# Editing a minibinder against L-threonylcarbamoyladenylate synthase

The target was L-threonylcarbamoyladenylate synthase from a Saprospiraceae bacterium.

Target sequence: MQNYLDDLNFVADLLLDNKVILSPTDTVWGLGCNAMSQIAVNKIYEIKQRDSDKPFILLVNSIEQLKKYIKHVHPRIETLIHFHQRPLSIVYEANGHLPTYLKNKDNTVAIRVTKNQMLIDLINKINQPLVSTSANIQGSPTPSKYEEVQSNILEKVDYIFKSERKSQDSNPPSMLIKFDEEGELIFLRK

Starting minibinder: SEEELAEELQTAIDMAKLYLLYMIAEIKERGGEMTPEQLRQRVEDVIDFGRELARLLEEFEDEPDKEESIEKLEEFLERYQERRRRRR

Every structure described here, and every gain, loss or lack of change, was computed rather than measured.

## Step 1: Y19H + R85K

Binder Y19, in helix 1, hydrogen-bonded to target E184 and packed against E184, L185 and F187; binder R85 made no stable contact. Predicted binding was reduced, and the starting design remained the parent. H19 reached only target F187, suggesting that the smaller ring could not span the same surface.

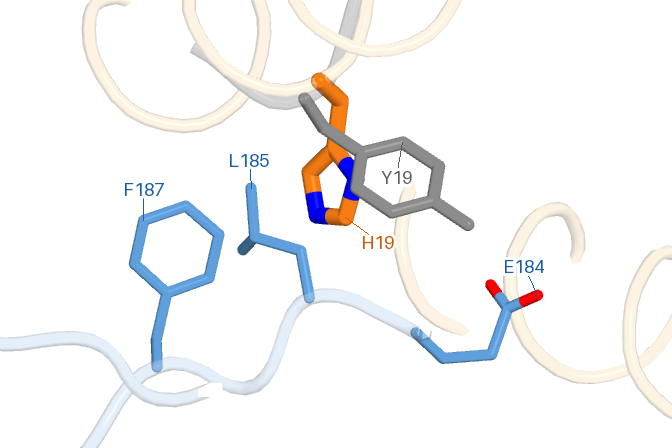
Y19H beside target E184, L185 and F187, with the old side chain gray, the new one orange and target residues blue. The close-ups each come from a single predicted structure, whose polar contacts are dashed; the description keeps to bonds found in a majority of the models.

## Step 2: E37K + D62E

Neither binder E37, in helix 2, nor D62, in a loop, had a lasting contact with the target. The variant scored below the parent. The replacements made none either, and although binder Y22 lost its hydrogen bond to target R76, the contacts offered no clear explanation.

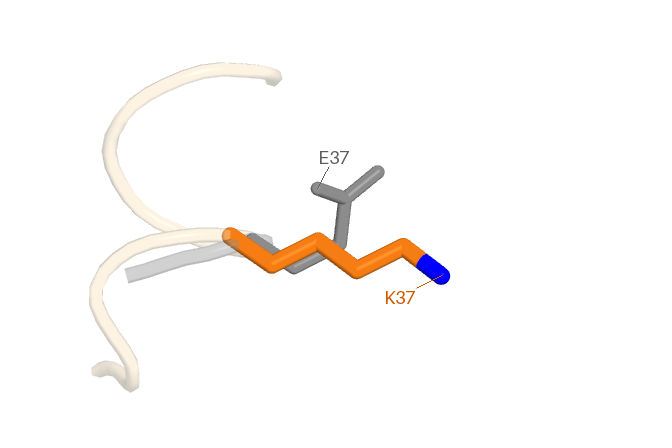
E37K, with no target residue near enough to draw.

## Step 3: T11R + L18W + L77Y

Binder T11 hydrogen-bonded to target R86, and binder L77, in helix 3, touched F187. Binder L18 sat among the target's hydrophobic L80, L88, M175, I177, L185 and F187. Predicted affinity fell sharply, and the complex could not be modelled reliably. Tryptophan may have overfilled the leucine's site, while R11 may have repelled target R86.

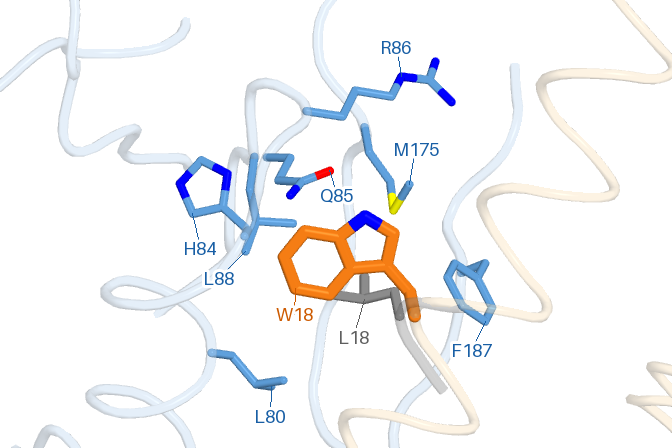
L18W among target L80, H84, R86, L88, M175 and F187.

## Step 4: E29D + T35S

Binder E29, in helix 1, lay against target P75 and R76, while loop residue T35 did not engage the target. Predicted binding was improved, and this variant became the parent. D29 kept both neighbors and added a salt bridge to R76; binder R88 also gained salt bridges to target D180 and E182. The shorter acid may have presented its charge better, although T35S was not tested separately.

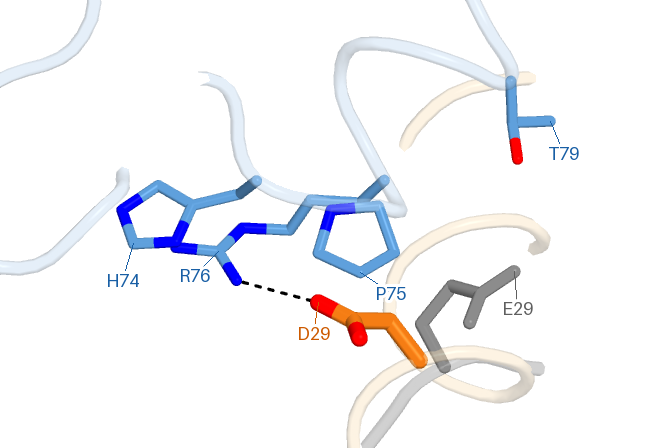
E29D beside target H74, P75, R76 and T79.

## Step 5: M15R + R86A

Binder M15 rested on target F187, and the binder's own R86 had no stable partner on the target. The pair scored above the parent and was carried forward. R15 still covered F187 and now hydrogen-bonded to the backbone of target L188, despite the like charge of R189 nearby. Arginine's long stem and polar tip plausibly suited this spot, but A86 may also have contributed.

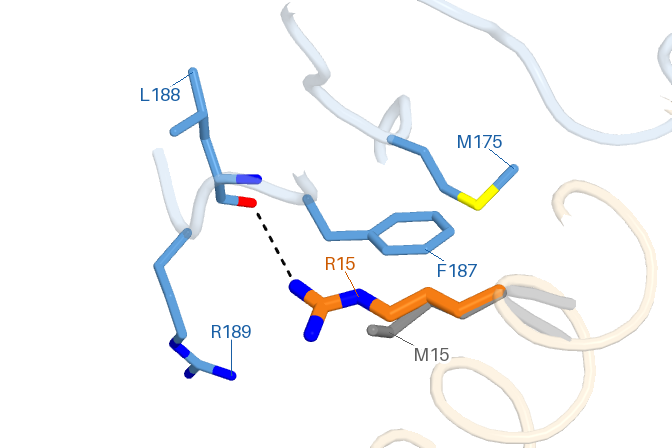
M15R near target M175, F187, L188 and R189.

## Step 6: R15K + L18F + D29E

Binder R15 touched target F187 and L188, L18 occupied the hydrophobic patch, and D29 paired with target R76. Predicted binding was greatly reduced. K15 lost the backbone hydrogen bond, and E29 exchanged the salt bridge for a hydrogen bond to target T79. F18 reached additional target residues, L80 and H84, but binder Y22 lost contact with R76. The larger ring may have shifted the helix.

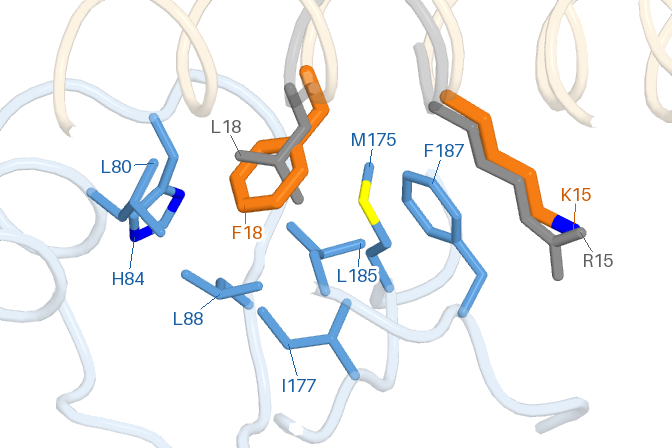
L18F and R15K with target L80, H84, L88, M175, I177, L185 and F187.

## Step 7: T11W + Y22W + A25E

Binder T11 hydrogen-bonded to target R86, and A25 lay against R76 and T79. Binder Y22 packed on target R76, L80, F179 and L185, with hydrogen bonds to R76 and the G183 backbone. The variant scored far below the parent. Both tryptophans reached new target residues, but the hydrogen bonds to R86 and R76 disappeared, and E25 formed no salt bridge. The combined bulk probably unsettled the fit, since binder L18 lost target L88 and L21 lost F83.

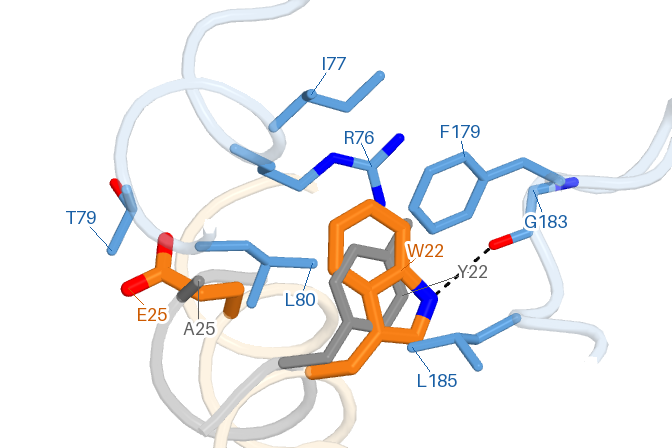
Y22W and A25E with target R76, I77, T79, L80, F179, G183 and L185.

## Step 8: R15T + Y19R + A25E

Binder R15 contacted target F187 and L188, Y19 contacted E184 and L185, and A25 faced R76 and T79. Predicted affinity dropped steeply. No dependable binding arrangement emerged, so the cause was uncertain. Shortening one side chain, removing an aromatic ring and putting a charge in an alanine's space could each have cost packing.

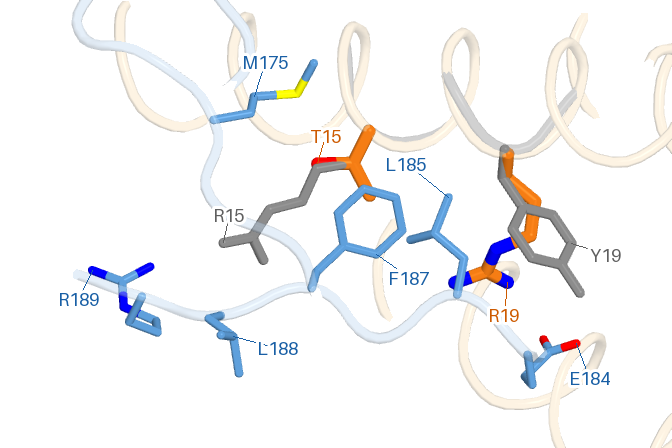
R15T and Y19R, laid onto the parent's pose, near target M175, E184, L185, F187, L188 and R189.

## Step 9: L21F + R84K

Binder L21 packed against target L80 and F83, while R84, in helix 3, only grazed E184. Predicted binding was reduced. F21 added target T79 and K84 formed a salt bridge with E184, yet binder L18 lost L88. The ring may have fitted less well than leucine, at a cost the new contacts did not repay.

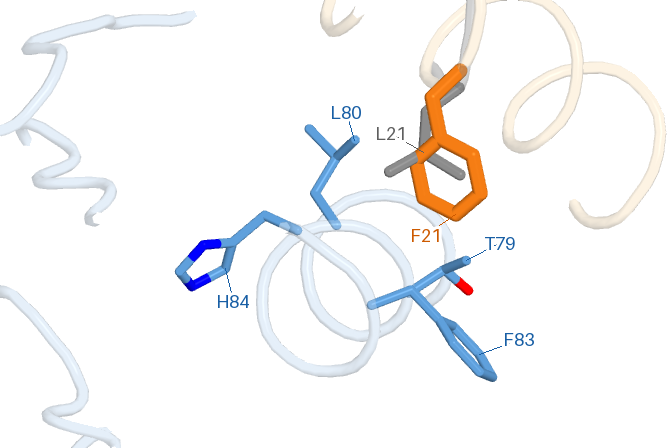
L21F beside target T79, L80, F83 and H84.

## Step 10: R15D + R42V + Q81R

Binder R15 lay on target F187 and hydrogen-bonded to L188, Q81 hydrogen-bonded to the L185 backbone, and R42 made no stable contact. The result scored well below the parent, by a large margin. R81 kept its hydrogen bond and gained a salt bridge to target E184, whereas D15 retained only F187. A short acid was probably a poor cover for that ring, though losing R42 might also have affected the binder's fold.

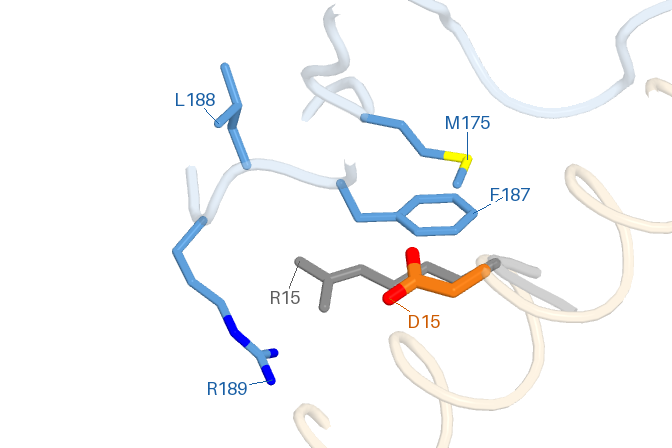
R15D near target M175, F187, L188 and R189.

## Step 11: Y22F + K28M + K66L

Binder Y22 combined packing on target R76, L80, F179 and L185 with hydrogen bonds to R76 and G183. Binder K28 brushed target T79, and K66 had no lasting contact. Predicted affinity rose, making this variant the parent. F22 gave up R76 and both hydrogen bonds but kept L80, F179 and L185, suggesting that the ring mattered more than its hydroxyl. M28 and L66 gained no contacts, but an indirect benefit could not be excluded.

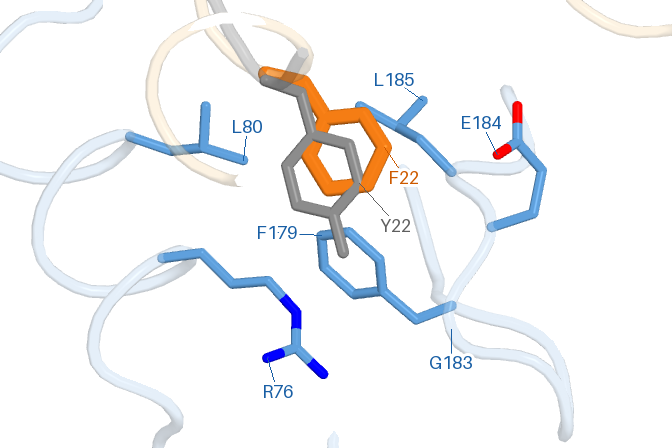
Y22F among target R76, L80, F179, G183, E184 and L185.

## Step 12: R15S + R30M

In this parent, binder R15 simply packed on target F187, and binder R30 sat near the like-charged target R76. The variant scored below it. M30 removed that potential repulsion and S15 still touched F187, but binder D14 lost target M175 and L18 lost L185. Serine may have been too small to support the surrounding packing.

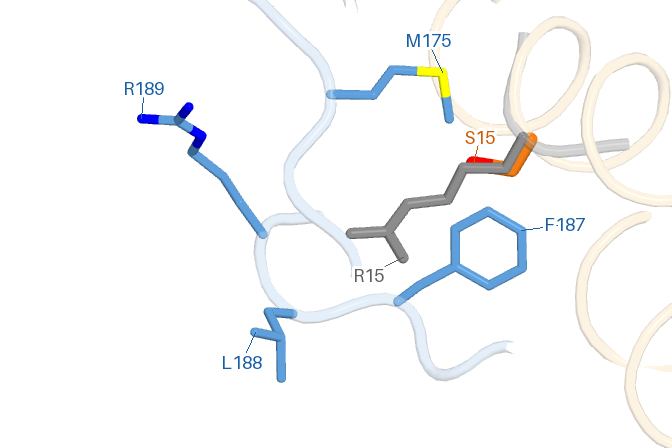
R15S near target M175, F187, L188 and R189.

## Step 13: R15M + F22S

Binder R15 covered target F187, and F22 nestled against L80, F179 and L185. Predicted binding was sharply reduced. M15 kept F187, but S22 made only glancing contact with L80 and L185, and binder D29 lost its salt bridge to target R76. Removing the ring probably left the hydrophobic site underfilled.

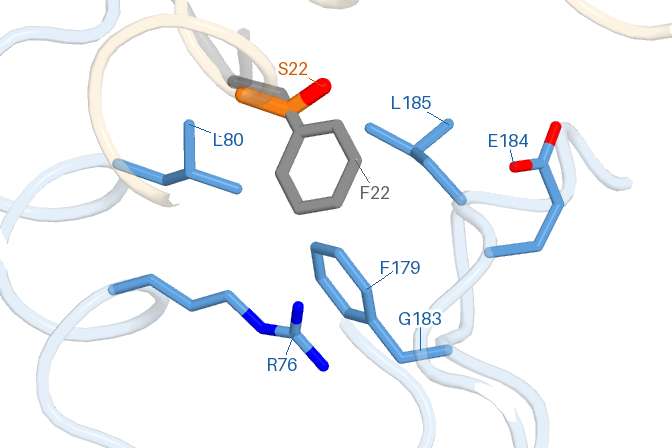
F22S among target R76, L80, F179, G183, E184 and L185.

## Step 14: K17E + L21F

Binder K17 skimmed target Q85, and L21 lay against L80 and F83. Predicted affinity fell. E17 made no stable contact, while F21 lost F83 and scarcely reached L80. As in step 9, the rigid ring seemed less suitable than leucine, although neither step tested it alone.

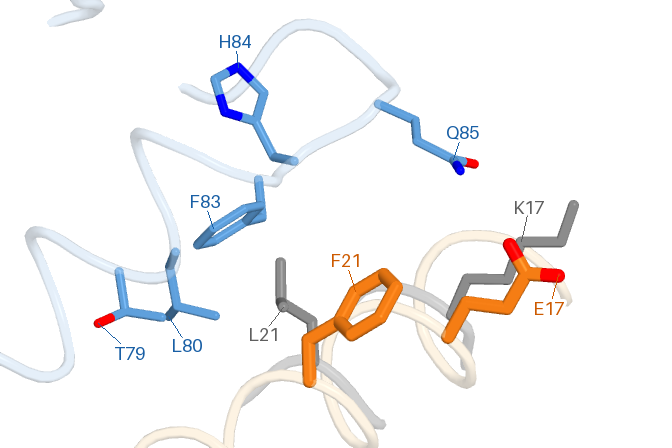
L21F and K17E with target T79, L80, F83, H84 and Q85.

## Step 15: K17V + F22E

Binder K17 had only a marginal contact with target Q85, whereas F22 packed on L80, F179 and L185. This pair scored far below the parent. V17 did not engage the target; E22 kept the hydrophobic neighbors and added a salt bridge to target R76. That bridge probably could not offset placing a charge among nonpolar side chains, and binder D14, L18 and Y19 also lost packing.

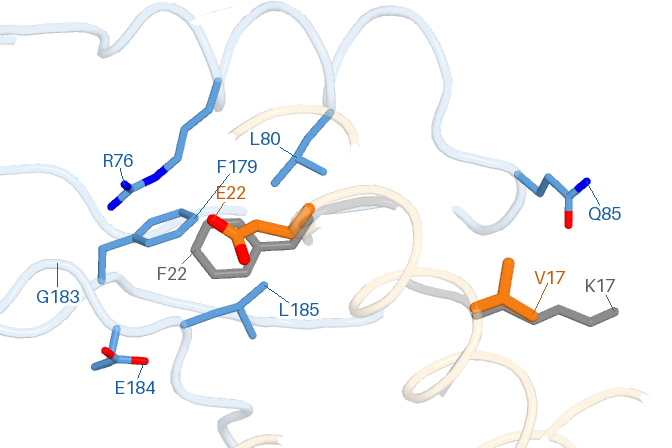
F22E and K17V with target R76, L80, Q85, F179, G183 and L185.

## Step 16: D29A + L77F

Binder D29 touched target P75 and held R76 through a salt bridge and a backbone hydrogen bond; binder L77 rested on F187. Predicted binding was reduced. A29 merely packed on R76, and binder E26 took over the salt bridge, perhaps an incomplete substitute. F77 kept target F187 but may have displaced binder Y19, which lost that contact.

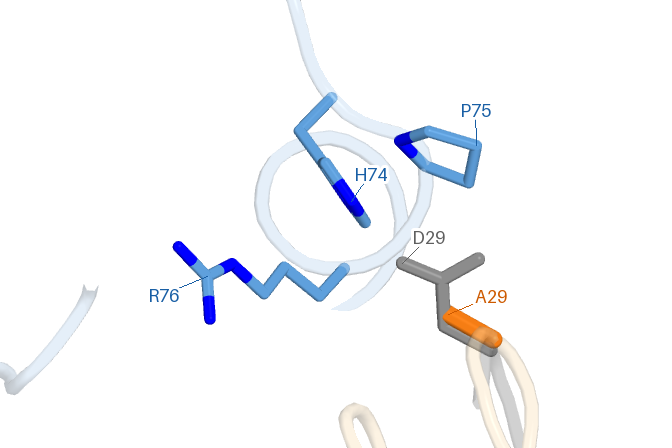
D29A beside target H74, P75 and R76.

## Step 17: L21P + D29E

Binder L21 packed on target L80 and F83, while D29 contacted P75 and paired with R76. The variant scored below the parent. E29 preserved the aspartate's interactions, but P21 lost target F83. Proline was the likelier cause, since it lacks the backbone NH that a helix uses for hydrogen bonding.

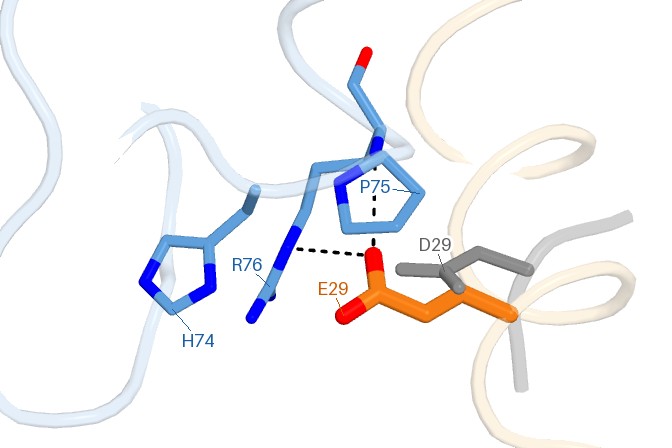
D29E beside target H74, P75 and R76.

## The final design and the target's preferences

The best design came from step 11 and carried M15R, Y22F, K28M, E29D, T35S, K66L and R86A. It scored far above the start, with a confidently predicted interface.

Final sequence: SEEELAEELQTAIDRAKLYLLFMIAEIMDRGGEMSPEQLRQRVEDVIDFGRELARLLEEFEDEPDLEESIEKLEEFLERYQERRRARR

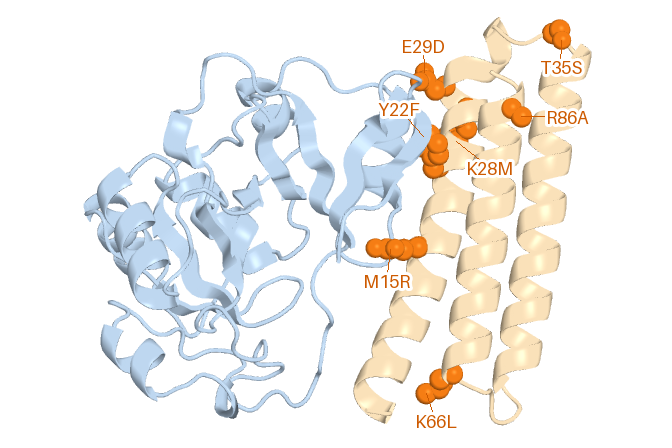
The final complex, with the target pale blue, the binder pale orange and the side chains that differ from the start as orange spheres.

The predictions favored a closely fitted hydrophobic face on binder helix 1. Leucine at 18 met target L88, M175, I177, L185 and F187; leucine at 21 met L80 and F83; and phenylalanine at 22 met L80, F179 and L185. Binder R15, Y19 and L77 covered target F187, while the small A25 fitted against R76 and T79.

Around this core, the favored design paired binder T11 and D14 with target R86, an acid at 29 with target R76, and binder R84 and R88 with target E184.

Although edits were always tested in combination, the predictions argued against aromatic rings at binder positions 18 and 21, proline at 21, short side chains at 15, glutamate at 25, and tryptophan, serine or glutamate at 22. Extra contacts and salt bridges did not rescue variants in which the core packing was disturbed.